User: The target is a transcriptional regulator from Planctomycetia, possibly just one domain of it.

Target sequence: MALTREFIETIKDRADKSPAFRIGLLQEAATAFVTGEPELGRILLRDFVKCTIGFEKLANELGAKSPSVKRMLSAKGNPSSNNLAAIIDILQKQEGVTLDVVTQGKPKPKRSLEKV

Starting nanobody, numbered sequentially along the chain: QVQLAESGGGLVQPGGSLRLSCSASGGKGRILFNGWYRQAPGKQRELVASILTFVEVFTNYADSVKGRFTISRDNVEKRVYLEMNNLKPEDTAVYYCNAHTLLGEYWGQGTQVTVSS

Structure prediction before any mutation:
Amino acid sequence: MALTREFIETIKDRADKSPAFRIGLLQEAATAFVTGEPELGRILLRDFVKCTIGFEKLANELGAKSPSVKRMLSAKGNPSSNNLAAIIDILQKQEGVTLDVVTQGKPKPKRSLEKV
Amino acid sequence: QVQLAESGGGLVQPGGSLRLSCSASGGKGRILFNGWYRQAPGKQRELVASILTFVEVFTNYADSVKGRFTISRDNVEKRVYLEMNNLKPEDTAVYYCNAHTLLGEYWGQGTQVTVSS
Repeated sequence: MALTREFIETIKDRADKSPAFRIGLLQEAATAFVTGEPELGRILLRDFVKCTIGFEKLANELGAKSPSVKRMLSAKGNPSSNNLAAIIDILQKQEGVTLDVVTQGKPKPKRSLEKV
Repeated sequence: QVQLAESGGGLVQPGGSLRLSCSASGGKGRILFNGWYRQAPGKQRELVASILTFVEVFTNYADSVKGRFTISRDNVEKRVYLEMNNLKPEDTAVYYCNAHTLLGEYWGQGTQVTVSS
């Protein structure tokens, strides 16, 4: 389906070429969970896995079956907190980083216009 | 449901310039990726330019428009622009704005660009 071809190809290209992009993608997924958007978080983790280590390798590290992990990270998935935590732990270790949660105050940058 | 509306099309002479604008309203979810597509009569719709605004800003252009067209996005106003310079007759087409959220892909209704002397 051409519906998301350019988007998916762009994500894959950036993830392949940029460790910073992969880390950013993982950060966005974690942020979604802590901001009460778990469906978004699961979708972002799924896309991260698809673009990086793949479901077979992730499932092996979890001691689970690949289809089970795919279902956990689907839009309608409902992984246990233990499974979700294990997945995130594996993925941050794969990227060689430790995610840290910080608080952010109310003041925000006044604008976010991109110059390209 | 995200609703997209294009504006800025019209008739222009070769070598001229136009600026297309696309506004987004309604719907749920963050827009992560925008595209401008075009379709000339008898041809398939083709990507002209895209901008990813998720994690990082990354732009892409069709070879036929590189150096002449520029895509940009105003996150505050939720508008996407296409600056088209040095327009050529082969740029004549209906131009469509596109947006992606994680929930789906959305399209505007199109704006006509005609480059003719």

Advisor: All structures and outcomes here are computed predictions rather than laboratory measurements.

User: What does L103F do in the binder's CDR3?

Advisor: Predicted binding is essentially unchanged, so the starting design stays. Leu103 has no consistent contact, whereas phenylalanine reaches the target's Glu39 and Ile43. The binder's Tyr37 loses its hydrogen bond and packing with target Glu6, which may cancel the gain.

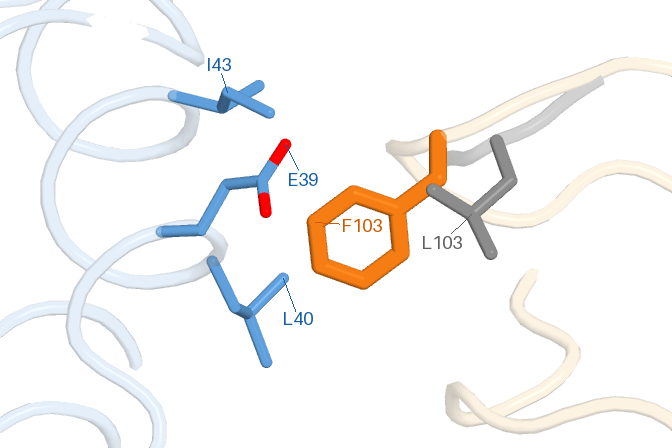
L103F near target Glu39, Leu40 and Ile43, with the old side chain gray, the new one orange and target residues blue. These views use one predicted model apiece and draw its polar contacts as dashes; a bond that most other predictions lack is treated as absent in the text.

User: What about L52T/T53F/T59I in CDR2?

Advisor: This is predicted to impair binding and is set aside. No reliable pose emerges. Binder Thr53 and Thr59 contribute little contact, but Leu52 lies against the target's Thr10, Ile11 and Phe21, so losing its hydrocarbon bulk is a plausible cause.

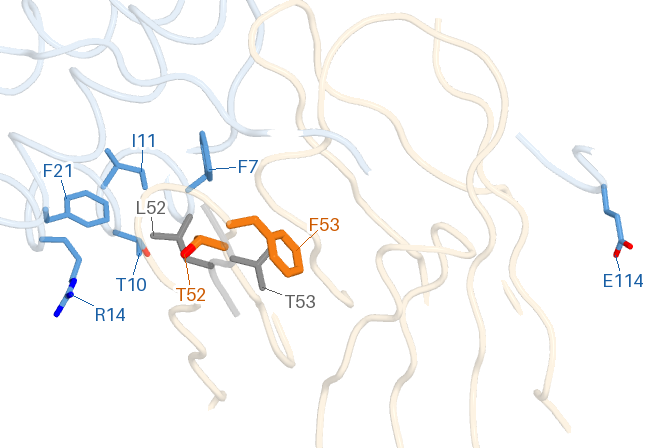
L52T and T53F with target Phe7, Thr10, Ile11, Arg14, Phe21 and Glu114.

User: And R30K/F58Y/E105Q?

Advisor: Predicted binding is improved, making this the best design so far. In CDR3, Gln105 trades packing on target Leu3 for a backbone-to-backbone hydrogen bond with Ala2. Binder Tyr58 keeps phenylalanine's contacts with target Thr10 and Arg14, while Lys30 in CDR1 drops arginine's salt bridge to target Glu28. The gain can't be assigned to any one change.

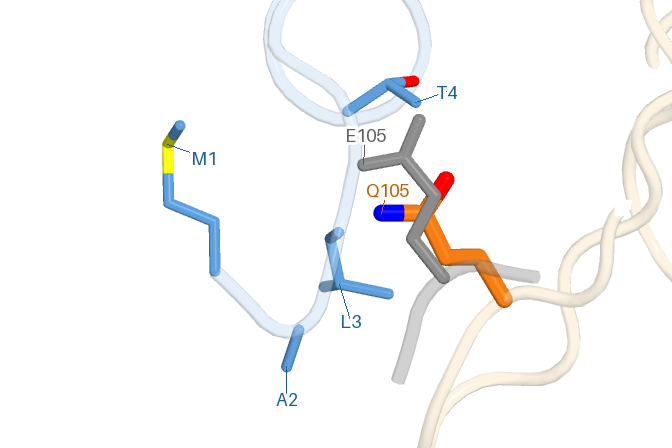
E105Q beside target Met1, Ala2, Leu3 and Thr4.

User: How does L52I fare on that background?

Advisor: It is expected to reduce affinity, so leucine stays. Isoleucine holds the target's Thr10 but loses Ile11 and Phe21. Branching closer to the backbone probably fits this hydrophobic patch less well.

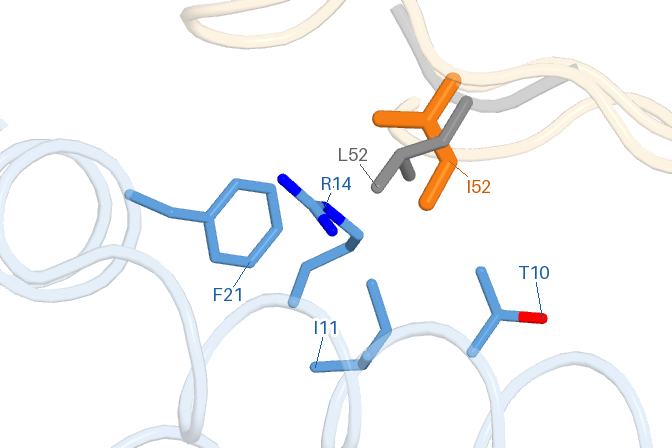
L52I with target Thr10, Ile11, Arg14 and Phe21.

User: What happens with L102Y?

Advisor: It is predicted to be advantageous and is carried forward. Leu102 in CDR3 touches the target's Leu40 and Leu44. Tyrosine keeps these, adds Phe7, Ile11, Leu25 and Ile43, and both packs against and hydrogen-bonds to Asp47. Its ring seems to fill a hydrophobic pocket between helices while its hydroxyl finds a polar partner.

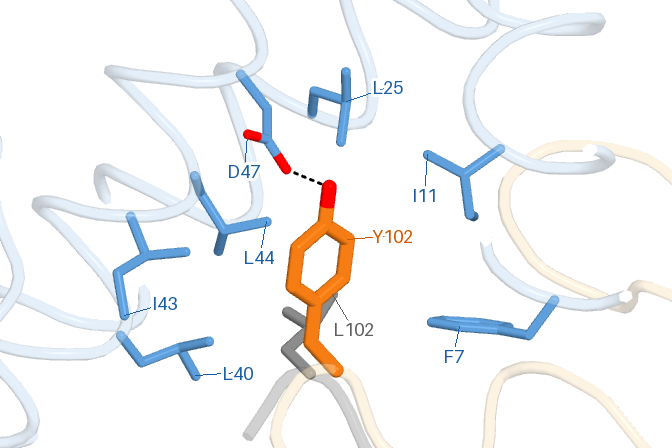
L102Y among target Phe7, Ile11, Leu25, Leu40, Ile43, Leu44 and Asp47.

User: What about L52D/F54T/H100Y?

Advisor: The set is predicted to be severely damaging, with no dependable pose, and is dropped. Binder Leu52 and Phe54 cover the target's Phe21, and Phe54 also meets Leu25 and Glu28, so small polar replacements probably suit this surface poorly. Binder His100, which packs on target Leu3, Thr4 and Phe7 and hydrogen-bonds to Thr4, is replaced too, leaving the cause uncertain.

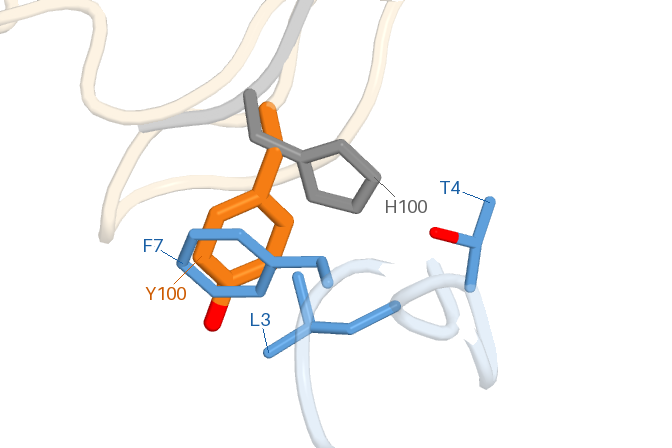
H100Y, laid onto the earlier design's pose, with target Leu3, Thr4 and Phe7.

User: And L52I with Tyr102 in place?

Advisor: Predicted binding is reduced again, and leucine remains. Isoleucine keeps the target's Thr10 but misses Phe21, and binder Phe33 slips off Thr10. Side-chain shape apparently matters here even at equal size.

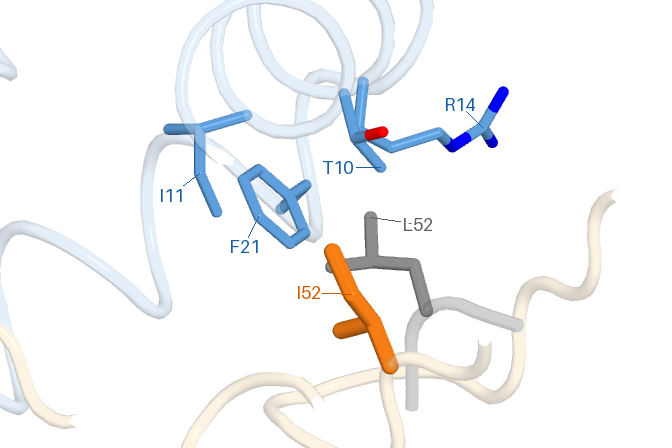
L52I beside target Thr10, Ile11, Arg14 and Phe21.

User: What does F33V do in CDR1?

Advisor: It is computed to be unfavorable and isn't kept. Phenylalanine spans Glu6, Phe7 and Thr10 on a target helix, while valine reaches only Phe7. The binder's framework residues Tyr37 and Leu47 also lose Glu6, suggesting the ring helps seat its neighbors.

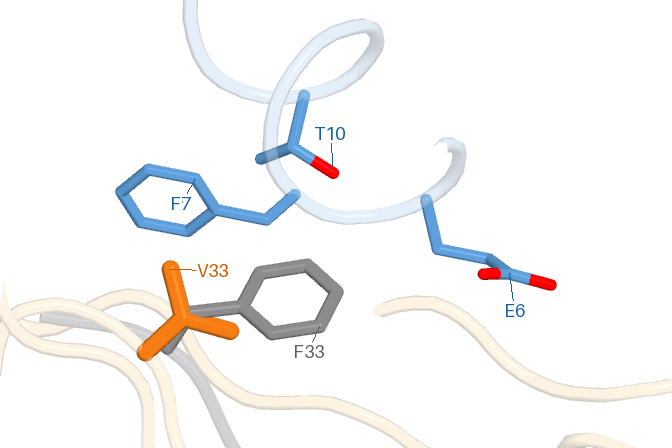
F33V with target Glu6, Phe7 and Thr10.

User: And F33S?

Advisor: This is also predicted to impair binding, so Phe33 stays. Serine likewise touches only the target's Phe7, and binder Tyr37, Leu52 and Tyr102 lose packing on target Glu6, Thr10 and Ile43, respectively. Polar or not, a small residue seems unable to span this stretch.

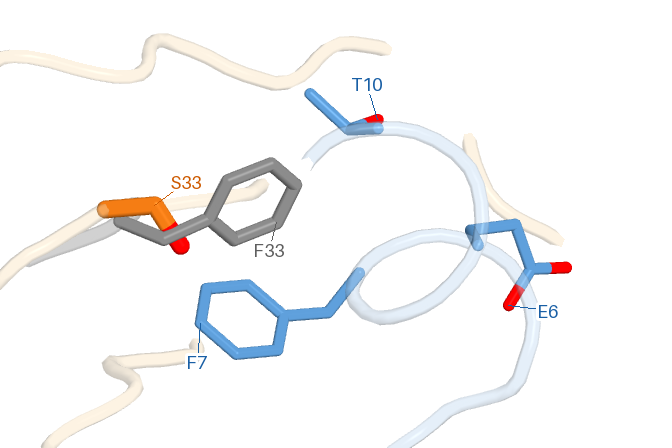
F33S with target Glu6, Phe7 and Thr10.

User: How about L52Y/L103V/G104S?

Advisor: Affinity is expected to fall, and the changes are discarded. Binder Tyr52 adds target Phe7 and Ile11 to leucine's contacts, but binder Phe33 loses Thr10. Val103 only grazes target Leu40, where leucine packs, and Ser104, like glycine, just brushes target Leu3. With gains and losses mixed, the contacts don't identify the cause.

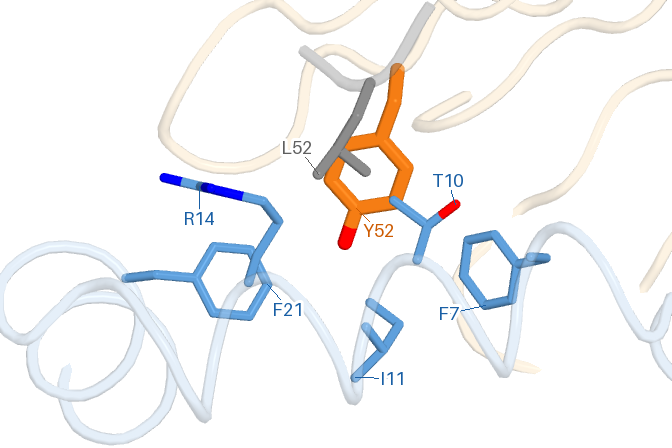
L52Y with target Phe7, Thr10, Ile11, Arg14 and Phe21.

User: What does Y58W do?

Advisor: It is predicted to be tolerated, without benefit, so tyrosine stays. Tryptophan still lies against the target's Arg14 but leaves Thr10, a contact that appears dispensable for this CDR2 position.

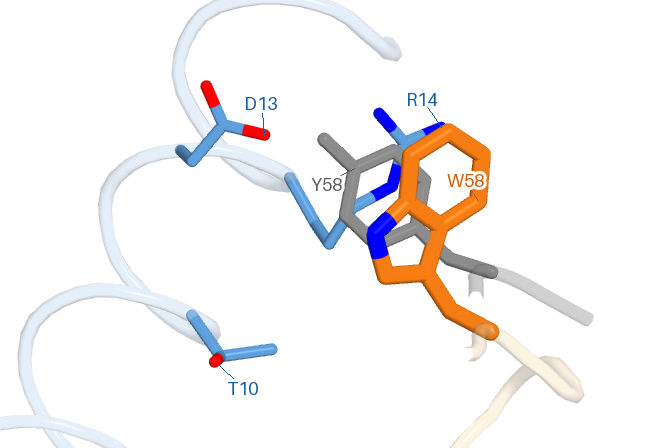
Y58W with target Thr10, Asp13 and Arg14.

User: And F54I/V55Y/Y102L?

Advisor: Predicted binding is greatly reduced, no credible pose is found, and the set is rejected. Reverting binder Tyr102 gives up its pocket-filling ring and its hydrogen bond to target Asp47. The earlier Leu102 designs do find a pose, though, so altering binder Phe54 and Val55, both against target Phe21, probably contributes.

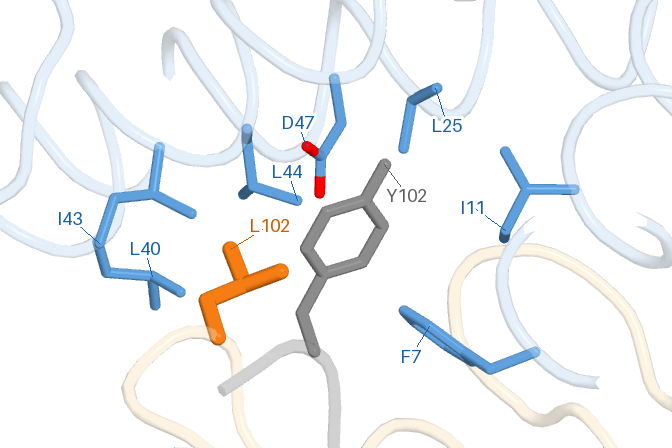
Y102L among target Phe7, Ile11, Leu25, Leu40, Ile43, Leu44 and Asp47.

User: What about F54W?

Advisor: It is expected to enhance affinity and gives the best design so far. Tryptophan keeps the target's Leu25 and Glu28 and exchanges Phe21 for Ile11 and Leu44. The larger ring seems to reach further into the hydrophobic surface between the helices.

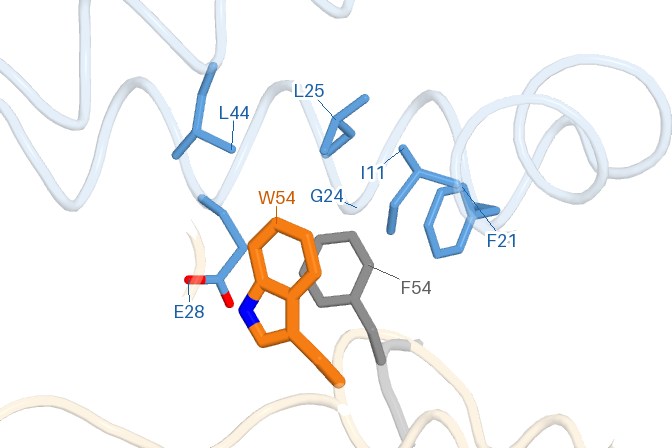
F54W with target Ile11, Phe21, Gly24, Leu25, Glu28 and Leu44.

User: How does Y58I fare?

Advisor: Predicted binding is about the same, and Tyr58 is retained. Like tryptophan, isoleucine keeps the target's Arg14 and loses Thr10. Packing along arginine evidently needs no aromatic ring here.

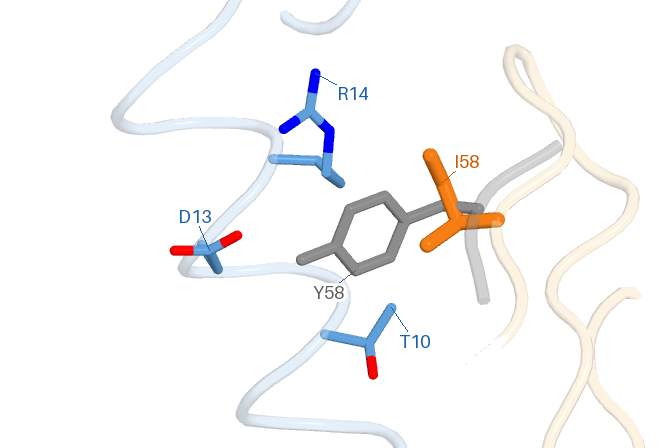
Y58I with target Thr10, Asp13 and Arg14.

User: And F33Y/T53V/L103R?

Advisor: These are computed to be strongly unfavorable, yield no trustworthy pose and aren't kept. Binder Arg103 puts a charge where leucine meets the target's Leu40 and Ile43. Tyr33 adds a hydroxyl to the ring lying on target Glu6, Phe7 and Thr10. Either could be disruptive, while binder Thr53 has no stable contact to lose.

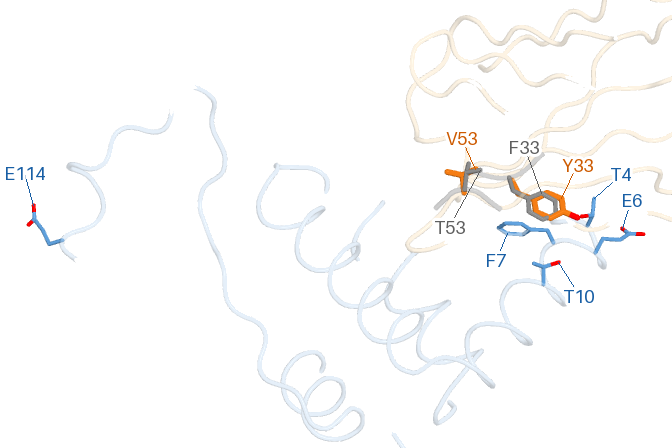
F33Y and T53V with target Thr4, Glu6, Phe7, Thr10 and Glu114.

User: What happens with F33W/W54M/V55G?

Advisor: Together they are predicted to improve binding, and all are carried forward. Binder Trp33 keeps phenylalanine's packing and adds a hydrogen bond to target Thr10. Flexible Met54 holds target Leu25 and Glu28 and trades Ile11 and Leu44 for Phe21 and Gly24, which Val55 covered and Gly55 only skims. Elsewhere, binder Lys30 gains a salt bridge to target Glu28, Leu52 reaches target Arg14, and Tyr58 leaves target Thr10. The credit belongs to the combination.

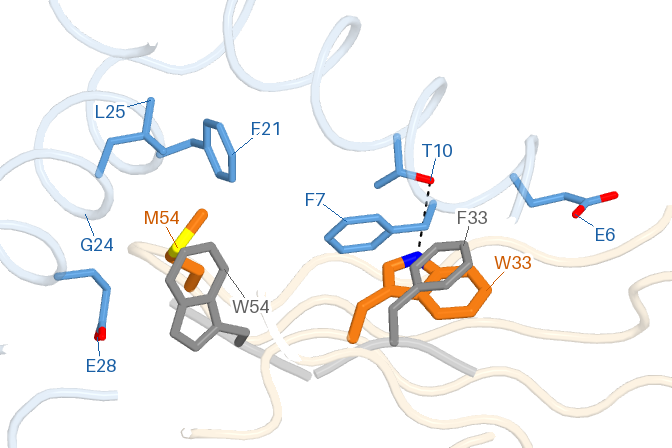
W54M and F33W with target Glu6, Phe7, Thr10, Phe21, Gly24, Leu25 and Glu28.

User: What about L32F in CDR1?

Advisor: It is computed to be favorable, becoming the best design so far. Leucine hardly reaches the target's Glu28, whereas phenylalanine packs against it, plausibly along the nonpolar part of its side chain.

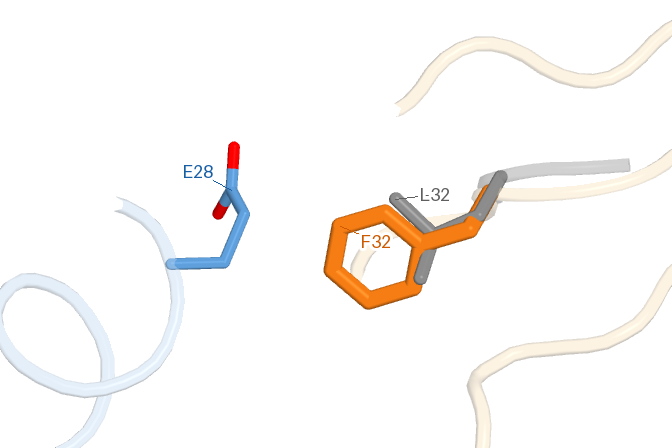
L32F beside target Glu28.

User: And G55M?

Advisor: This is predicted to be damaging, so glycine stays. Methionine packs on the target's Gly24, but binder Glu56 loses its contact with target Phe21. A long side chain here may crowd the loop against the helix.

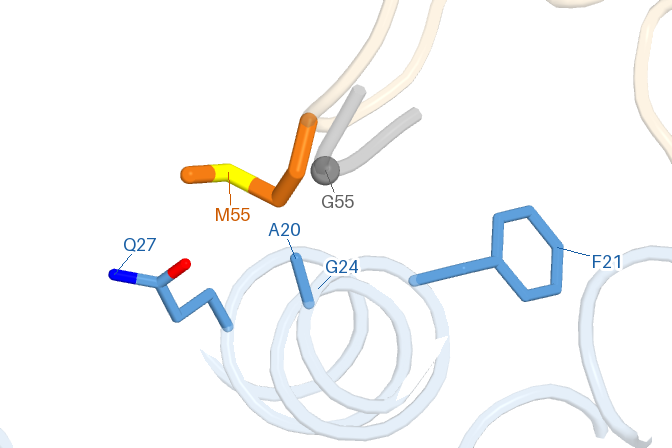
G55M with target Ala20, Phe21, Gly24 and Gln27.

User: How about G29K/M54K/H100T?

Advisor: Affinity is expected to drop sharply, and the changes are left out. Binder Lys54 forms a salt bridge with target Glu28 but loses Gly24 and Leu25, while binder Lys30 and Phe32 both lose Glu28. The new lysine may compete for that glutamate while bringing charge onto a hydrophobic patch. Binder Thr100 keeps the hydrogen bond to target Thr4 but packs less, and Lys29, like glycine, merely grazes target Glu37. New contacts, including a hydrogen bond from binder Tyr58 to target Asp13, don't compensate, and no single change can be blamed.

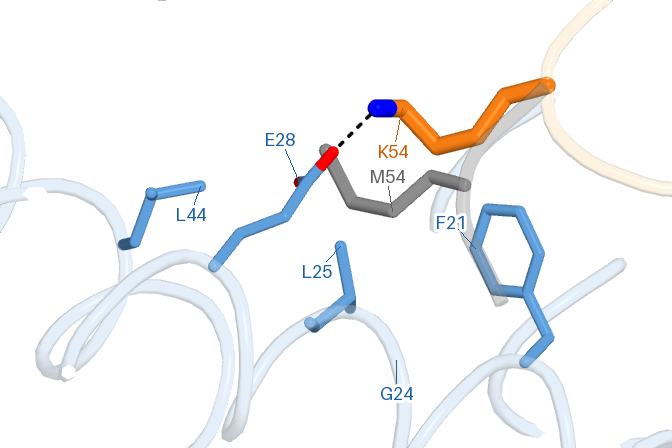
M54K with target Phe21, Gly24, Leu25, Glu28 and Leu44.

User: Which design is best overall?

Advisor: The one carrying R30K/L32F/F33W/F54M/V55G/F58Y/L102Y/E105Q. Its predicted binding is far better than the start's, and its interface is modelled with confidence.

Final sequence: QVQLAESGGGLVQPGGSLRLSCSASGGKGKIFWNGWYRQAPGKQRELVASILTMGEVYTNYADSVKGRFTISRDNVEKRVYLEMNNLKPEDTAVYYCNAHTYLGQYWGQGTQVTVSS

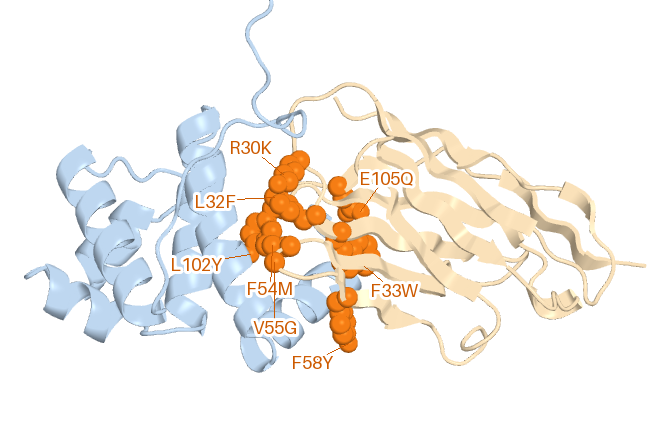
The whole final complex, with the target pale blue, the binder pale orange and side chains that differ from the start as orange spheres.

User: What does this target want from a binder?

Advisor: The predictions favor large, well-fitted side chains on its hydrophobic helical surface, with polar partners at the edges. Binder position 102 favors tyrosine, sitting among target Phe7, Leu25, Leu40, Ile43 and Leu44 and hydrogen-bonding to Asp47. Position 33 favors phenylalanine or tryptophan across target Glu6, Phe7 and Thr10. Leucine at 52 and tryptophan or methionine at 54 suit the patch around target Phe21 and Leu25, with glycine at 55 beside the methionine.

Around that core, the best design has Phe32 and Lys30 on target Glu28, a salt bridge from Glu56 to target Arg14, and framework Tyr37 and Leu47 on target Glu6. Its Leu103 covers target Leu40 and Ile43, while His100 and Gln105 hold the target's N-terminal loop. Binder position 58 accepts various bulky side chains against target Arg14.

The predictions argue against small residues at binder position 33, isoleucine at 52 and methionine at 55. Charged or small polar residues at 52 and 54, and arginine at 103, also look risky, though they appear only alongside other changes.